# Minibinder substitutions against a Tox-REase-7 domain protein

The target is a Tox-REase-7 domain-containing protein from Tsukamurella spumae, possibly a single domain of it.

Target sequence: MWLAASDLNPVMHSRSGRAGKTLAQIQRNNAAGLEGANWLARNQYPGAIVDKAKFEIPGLGGRRVDILTQNLTAIEVKTGETAYASVRDQVAKDAILNQGAVQGVRSVEWVFMKSVFTGKGGPDQALINALNAAGIPWKVI

The site spans helical surface from Y84 to Q99 and from A126 to A134, a loop from G100 to R106, and a patch at P58, G59 and L60. The binder has 68 residues, with two helices joined by a long loop.

Starting binder: RPTDLSPEEHVAKALRVAIAIAEHEREHADDPDLPEVLPGLPAPRTDEDLVRFAFGFLDLSVRAYRAQ

A model of the two together, with the target as the first chain:
Amino acid sequence: MWLAASDLNPVMHSRSGRAGKTLAQIQRNNAAGLEGANWLARNQYPGAIVDKAKFEIPGLGGRRVDILTQNLTAIEVKTGETAYASVRDQVAKDAILNQGAVQGVRSVEWVFMKSVFTGKGGPDQALINALNAAGIPWKVI
Amino acid sequence: RPTDLSPEEHVAKALRVAIAIAEHEREHADDPDLPEVLPGLPAPRTDEDLVRFAFGFLDLSVRAYRAQ
């Protein structure tokens, strides 16, 4: 049980003496992600809805966005290093949201935050290419 | 703003995005265990697959637009 997530991430097991992420590290990273999204909303997007705005994309299902601004920009917040393979379905859904095709969302943006635990963060090149292809602006902070 | 686009401009934009996503998926579709991004549409391998994938994605975009 304790290694379910780390068993699914070969990077977490291949690092010597610093074997990949433990369950506790995964839990801390998730908490840092929520704290990061809350911080970003409080400090840069007054009046934004955090963690509660949900949209239905016909044929693909629902999408809960991390931040929905007053200007109806849905912002996805990722903490730590992010690989395209892990978020492909989110990119596809957000590509449709970013077209303004779904009521309540006009556009999408992705924000990558460095992890306070690892000091690392940002998209891999495949994710960069996919976000650019979808026309989704992104930044690392 | 997306609401400022004509229906023709919306379709053109959705098609460009759909093609770009399909091409990106073909470049990264070497792992047979990756879950499907679009339900019922396998990752594109051939040019025919890419066209099928792109029109599937476009259909989803159009369906979402019409449901507004």
């Amino acid at each position: 049980m304790w290694l379910a997530a780390s068993d699914l991430n070969p990077v977490m097991h291949s690092r010597s003496g610093r074997a990949g992420k433990t369950l506790a590290q995964i839990q801390r990273n998730n908490a840092a992600g929520l704290e990061g999204a809350n911080w970003l909303a409080r400090n840069q997007y007054p009046g934004a809805i955090v963690d509660k705005a949900k949209f239905e994309i016909p044929g693909l299902g629902g999408r809960r966005v991390d931040i929905l601004t007053q200007n109806l920009t849905a912002i996805e917040v990722k903490t730590g290093e992010t690989a395209y393979a892990s978020v492909r379905d989110q990119v596809a859904k957000d590509a449709i949201l970013n077209q303004g095709a779904v009521q309540g969302v006009r556009s999408v943006e992705w924000v990558f935050m460095k992890s306070v635990f690892t000091g690392k963060g940002g998209p891999d090149q495949a994710l960069i290419n996919a976000l650019n292809a979808a026309g989704i602006p992104w930044k690392v902070i | 703003r997306p609401t400022d686009l004509s229906p023709e401009e919306h379709v053109a934009k959705a098609l460009r995005v759909a093609i770009a996503i399909a091409e990106h998926e073909r470049e990264h579709a070497d792992d047979p265990d990756l879950p499907e991004v679009l339900p019922g549409l396998p990752a594109p391998r051939t040019d025919e697959d890419l066209v099928r994938f792109a029109f599937g994605f476009l259909d989803l975009s159009v369906r979402a637009y019409r449901a507004q």

All structures and effects here come from prediction and scoring, and none has been confirmed by experiment. Each mutant is made from the running best, initially the starting binder, and compared with it.

## Helix 2 and the contacts at target Y84 and R88

R63→G is disfavored by the calculation. Binder R63, in helix 2, rests against target P58, and the mutant has no reliable placement. Glycine removes that side chain and tends to loosen helices, either of which could account for the loss.

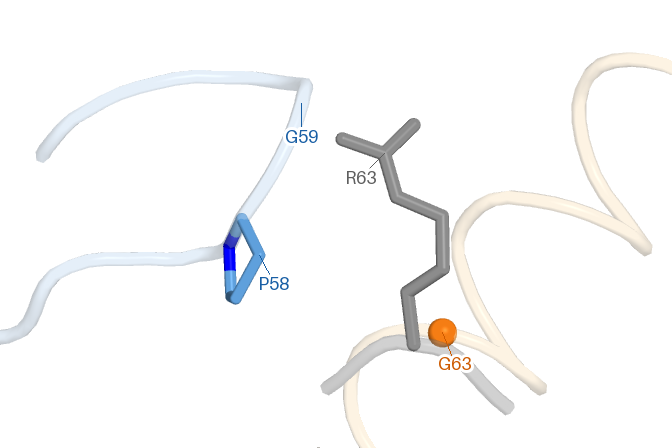
R63→G near target P58 and G59, with the old side chain gray, the new one orange and target residues blue. Here and below, any dashes link polar atoms that lie close in one sampled model; a bond that most other predictions lack is treated as absent in the text.

A14→N with E25→R, both in helix 1, is predicted to bind worse. Binder A14 only grazes target Q99, whereas E25 hydrogen-bonds to target Y84 and forms a salt bridge with target R88. The mutant's position is uncertain. Repulsion between two arginines is a plausible cause, although the asparagine may contribute.

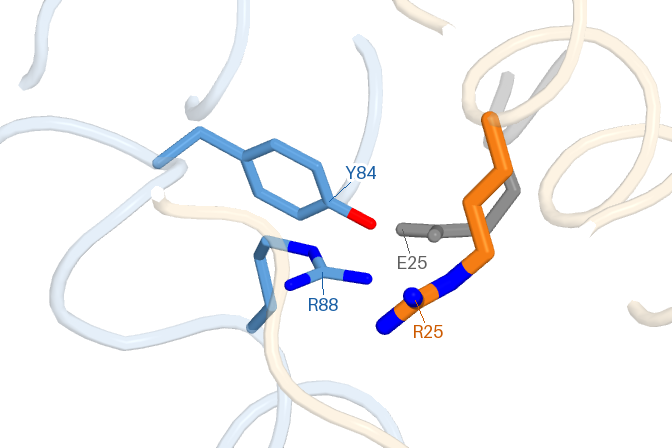
E25→R near target Y84 and R88, with the mutant laid onto the earlier pose.

R1→M with F57→R is inferior by the score. Binder R1 has no steady contact, but F57 in helix 2 lies on target A92, A95 and I96. No dependable complex emerges, perhaps because a charged group suits that nonpolar patch poorly.

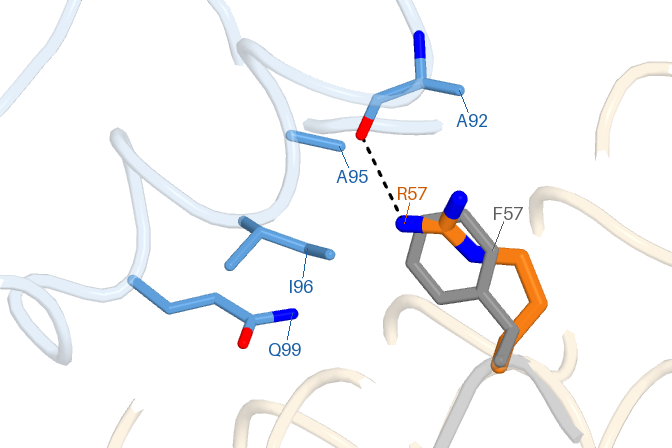
F57→R near target A92, A95, I96 and Q99.

Y65→D is predicted to bind worse. Binder Y65, late in helix 2, makes a backbone-to-backbone hydrogen bond with target A101. Aspartate could in principle keep that bond, so the contact alone does not explain why the mutant cannot be placed reliably.

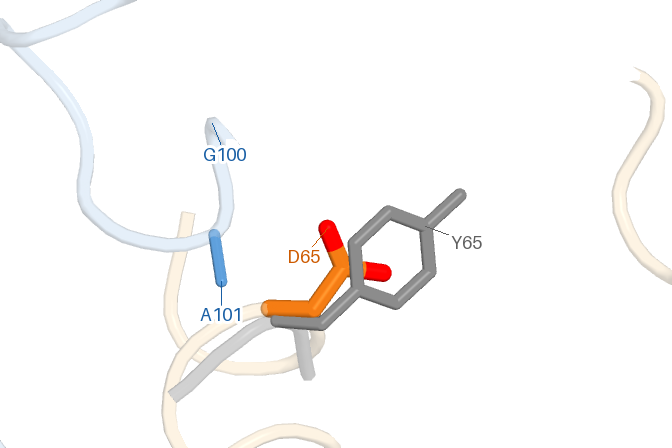
Y65→D near target G100 and A101.

The calculation disfavors H24→E with E25→Y. Binder H24, in helix 1, fits among target Y84, A126, N129 and A130 and hydrogen-bonds to the A126 backbone. Glutamate lacks its ring and normally cannot donate that bond, while tyrosine at 25 cannot form the salt bridge. Either could explain the uncertain pose.

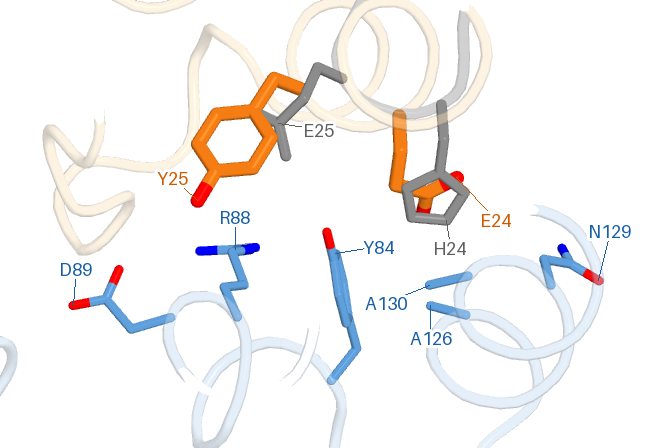
H24→E and E25→Y near target Y84, R88, A126, N129 and A130.

## The connecting loop and its flanking helices

R1→M with V37→P is about level by the score and is not kept. Binder position 1 still lacks a steady partner, and proline in the connecting loop leans on target R88 as valine does. Binder L38 gains contact with target L60 while binder A64 leaves target A101, possibly an even trade.

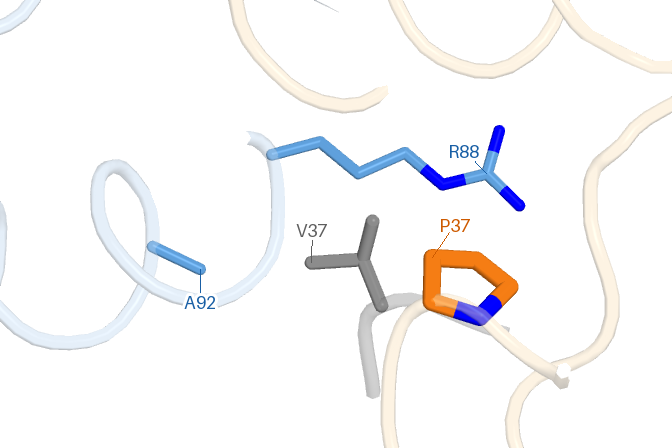
V37→P near target R88 and A92.

P35→I is inferior by the score. The backbone of binder P35 hydrogen-bonds to target R88, and with isoleucine the binder finds no trustworthy position. Proline's rigidity may help shape the loop for that bond.

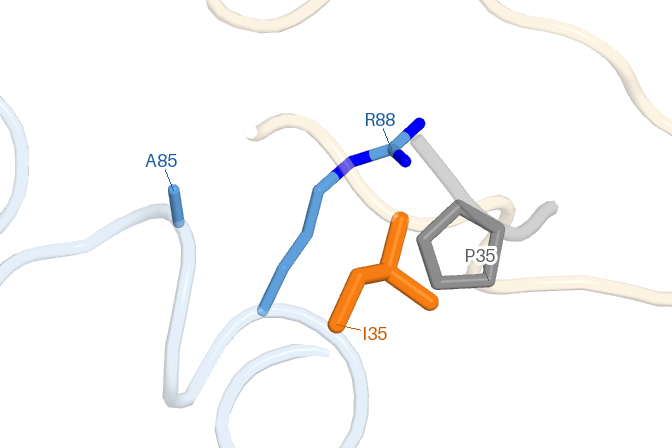
P35→I near target A85 and R88.

E25→V is predicted to bind worse, and its placement is unreliable. Valine can neither hydrogen-bond to target Y84 through its side chain nor pair with target R88. This lone substitution supports the inference that the acid matters, consistent with the arginine and tyrosine mutants.

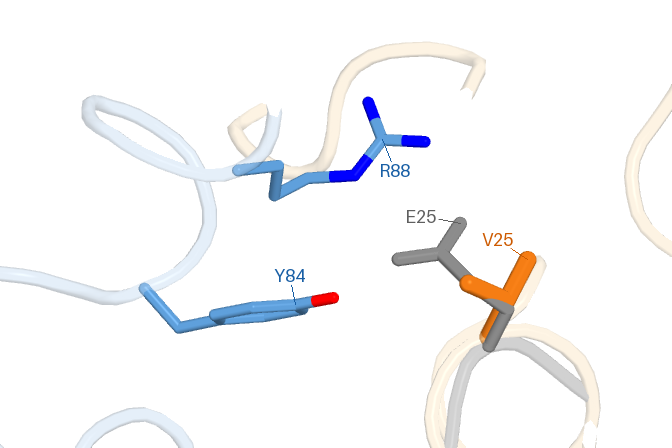
E25→V near target Y84 and R88, with the mutant laid onto the earlier pose.

Y65→E is disfavored by the calculation. As with aspartate, no dependable pose remains to show the backbone bond to target A101. Losing the ring or adding negative charge may be responsible, but the contacts do not settle it.

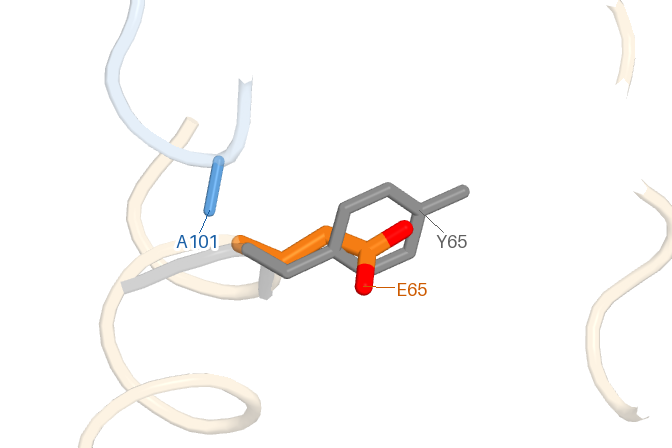
Y65→E near target A101.

## The N-terminus and the helix faces

T3→S with H28→V is far superior by the score and becomes the running best. Binder position 3, previously without a steady partner, now brushes target R106. In helix 1, H28 lies against target A126, whereas V28 meets target Y84, and binder E25 also packs against that tyrosine. A closer fit around Y84 may explain the gain, though neither substitution is tested alone.

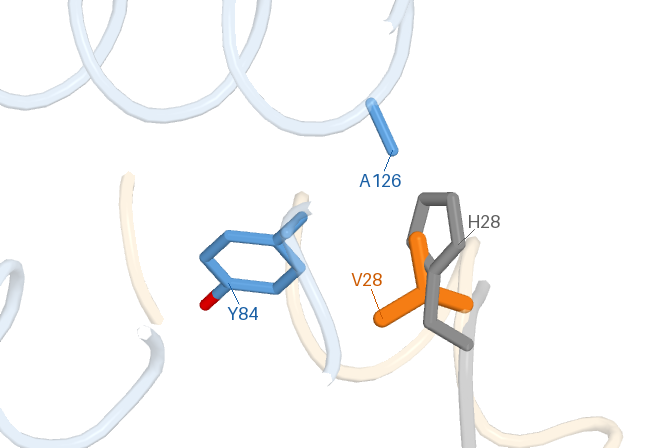
H28→V near target Y84 and A126.

R1→M alone is predicted to bind worse. In the running best, binder R1 lightly touches target R106, and methionine makes no lasting contact. So faint an interaction explains the decline only weakly.

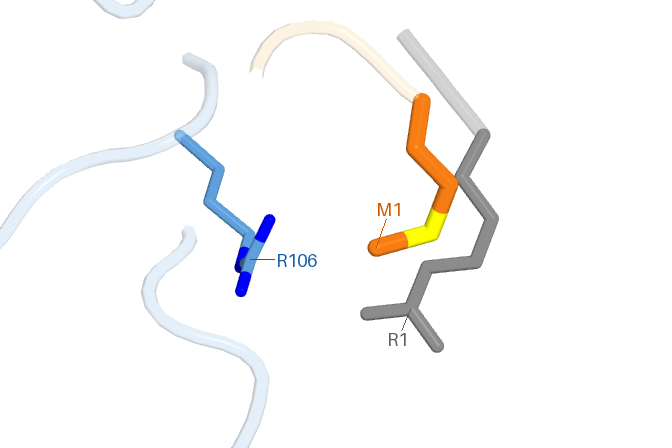
R1→M near target R106.

S61→H with Y65→V is strongly disfavored by the calculation. Binder S61, in helix 2, hydrogen-bonds to target Q99, while histidine merely rests against it. V65 packs against target A101, which Y65 now only skims, and binder V17 reaches target Q99. The added packing may not repay the lost hydrogen bond or tyrosine ring.

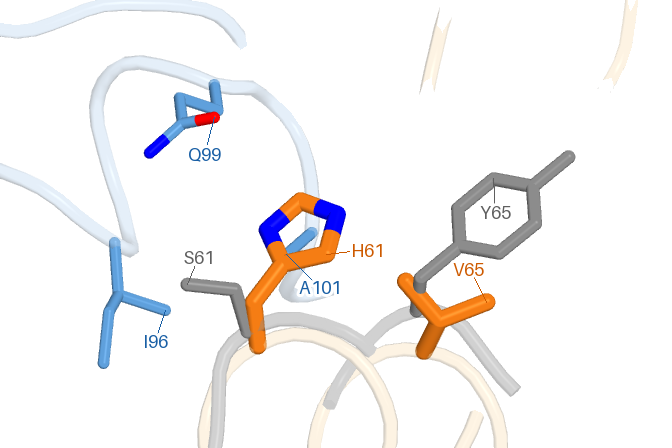
S61→H and Y65→V near target I96, Q99 and A101.

F57→R alone is predicted to bind far worse. The phenylalanine covering target A92, A95 and I96 is gone, and the complex is no longer modelled with confidence. Arginine is thus damaging without R1→M, probably because it puts a charge on a hydrophobic surface.

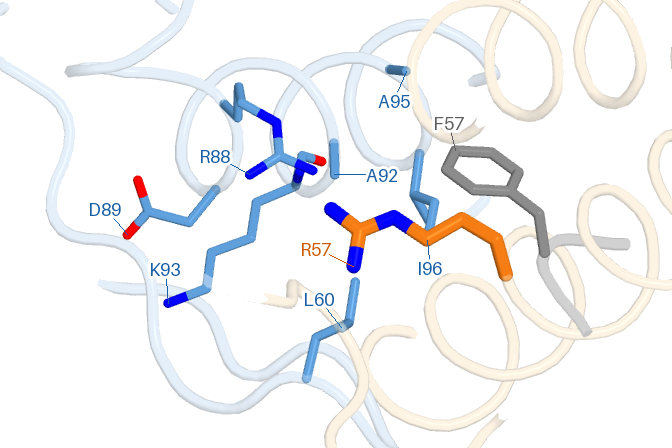
F57→R near target A92, K93, A95 and I96, with the mutant laid onto the earlier pose.

R1→K with H10→F is favored by the calculation, and both are carried forward. Binder H10, in helix 1, scarcely reaches target Q99, whereas F10 lies across Q99 and A101. The light touch at position 1 becomes a backbone hydrogen bond to target R106. Binder P2 settles against target G100 and Q103, and binder S3 bonds backbone to backbone with G100. Binder Q68 gives up its bonds to target G100 and A101. The N-terminal region appears to take over this target loop, with the credit undivided between the substitutions.

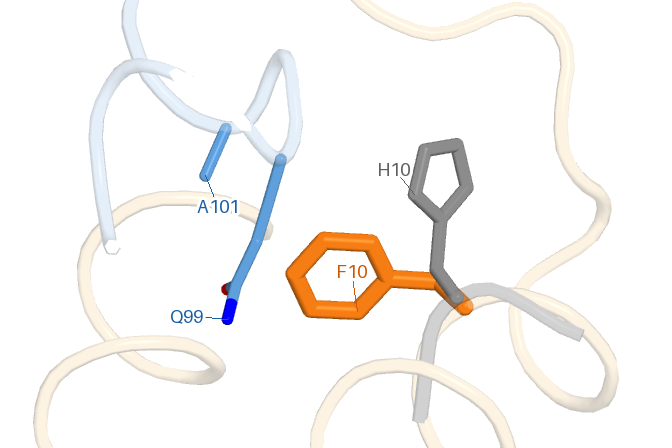
H10→F near target Q99 and A101.

## The surface around target R88

E25→K with V37→T is far inferior by the score. Binder E25 packs and hydrogen-bonds with target Y84 and pairs with target R88, which binder V37 also contacts. The mutant has no reliable placement. Losing the acid again seems the likely cause, though the more polar threonine may add to it.

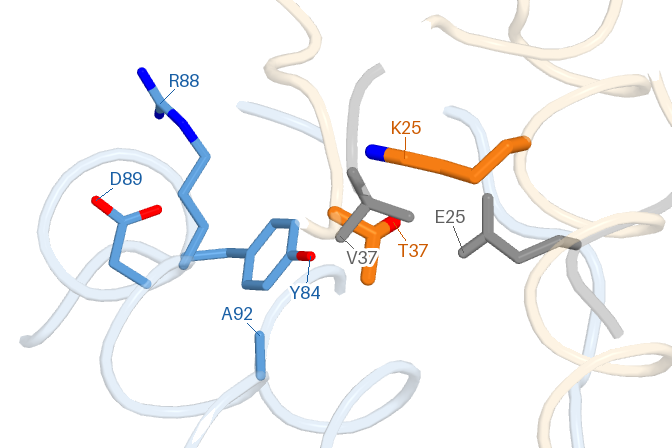
E25→K and V37→T near target Y84, R88, D89 and A92.

V37→P alone is predicted to bind better and becomes the running best. Proline only brushes target R88, where valine packs against it. Binder L34 moves from R88 to target Y84 and A85, binder I21 gains target A133, and binder K1 loses its bond to target R106. A stiffer loop may seat the neighboring residues better. The earlier level result involves R1→M and a different background, either of which could mask this benefit.

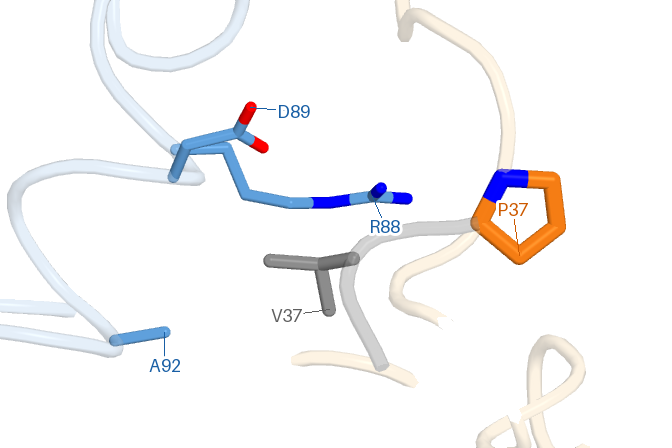
V37→P near target R88, D89 and A92.

L34→Q with P37→K is disfavored by the calculation. Binder L34 covers target Y84 and A85, but glutamine only skims A85. Lysine, like proline, hardly meets target R88, while binder E25 adds packing there. Lost nonpolar contact, a looser loop or a positive charge near R88 could each contribute.

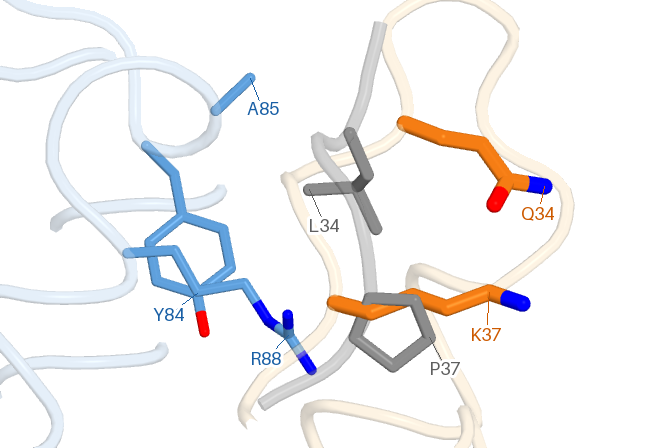
L34→Q and P37→K near target Y84, A85 and R88.

## What the target wants

The best design overall carries R1→K, T3→S, H10→F, H28→V and V37→P. It is far superior to the start by the score, and its interface is predicted with confidence.

Final binder: KPSDLSPEEFVAKALRVAIAIAEHEREVADDPDLPEPLPGLPAPRTDEDLVRFAFGFLDLSVRAYRAQ

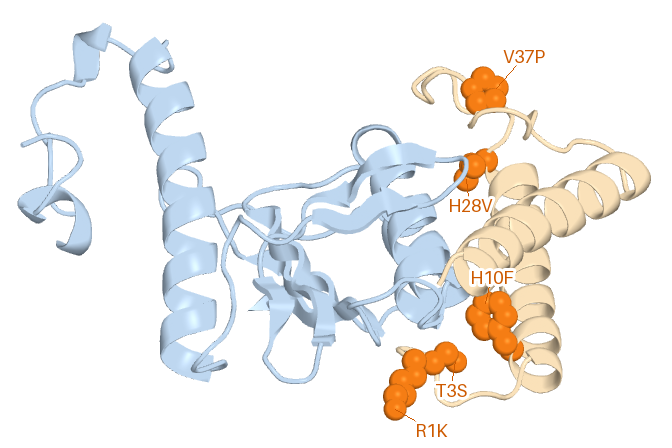
The final complex, with the target pale blue, the binder pale orange and side chains that differ from the start as orange spheres.

The predictions favor an acid at binder position 25, facing target Y84 and R88, and a large hydrophobic side chain at 57, over target A92, A95 and I96. Beside the acid, binder H24 supplies a ring and a hydrogen bond to the target A126 backbone. Nonpolar binder residues fill out the interface: A20 and I21 at target A133, L34 at Y84 and A85, L38 at D89 and A92, and L60 and A64 at the target's P58–L60 patch.

The calculation also favors prolines at binder positions 35 and 37, around the E36 backbone bond to target R88. Binder F10 covers target Q99 and A101, while binder P2 and S3 hold the adjoining target loop through packing and backbone bonds. F10, K1, S3 and V28 are supported only as members of pairs.

The predictions argue against removing the acid at binder position 25, and against arginine at 57, glycine at 63, isoleucine at 35, methionine at 1 or an acid at 65. Replacing binder H24, S61 or L34 also looks unfavorable, although each is changed only alongside another residue.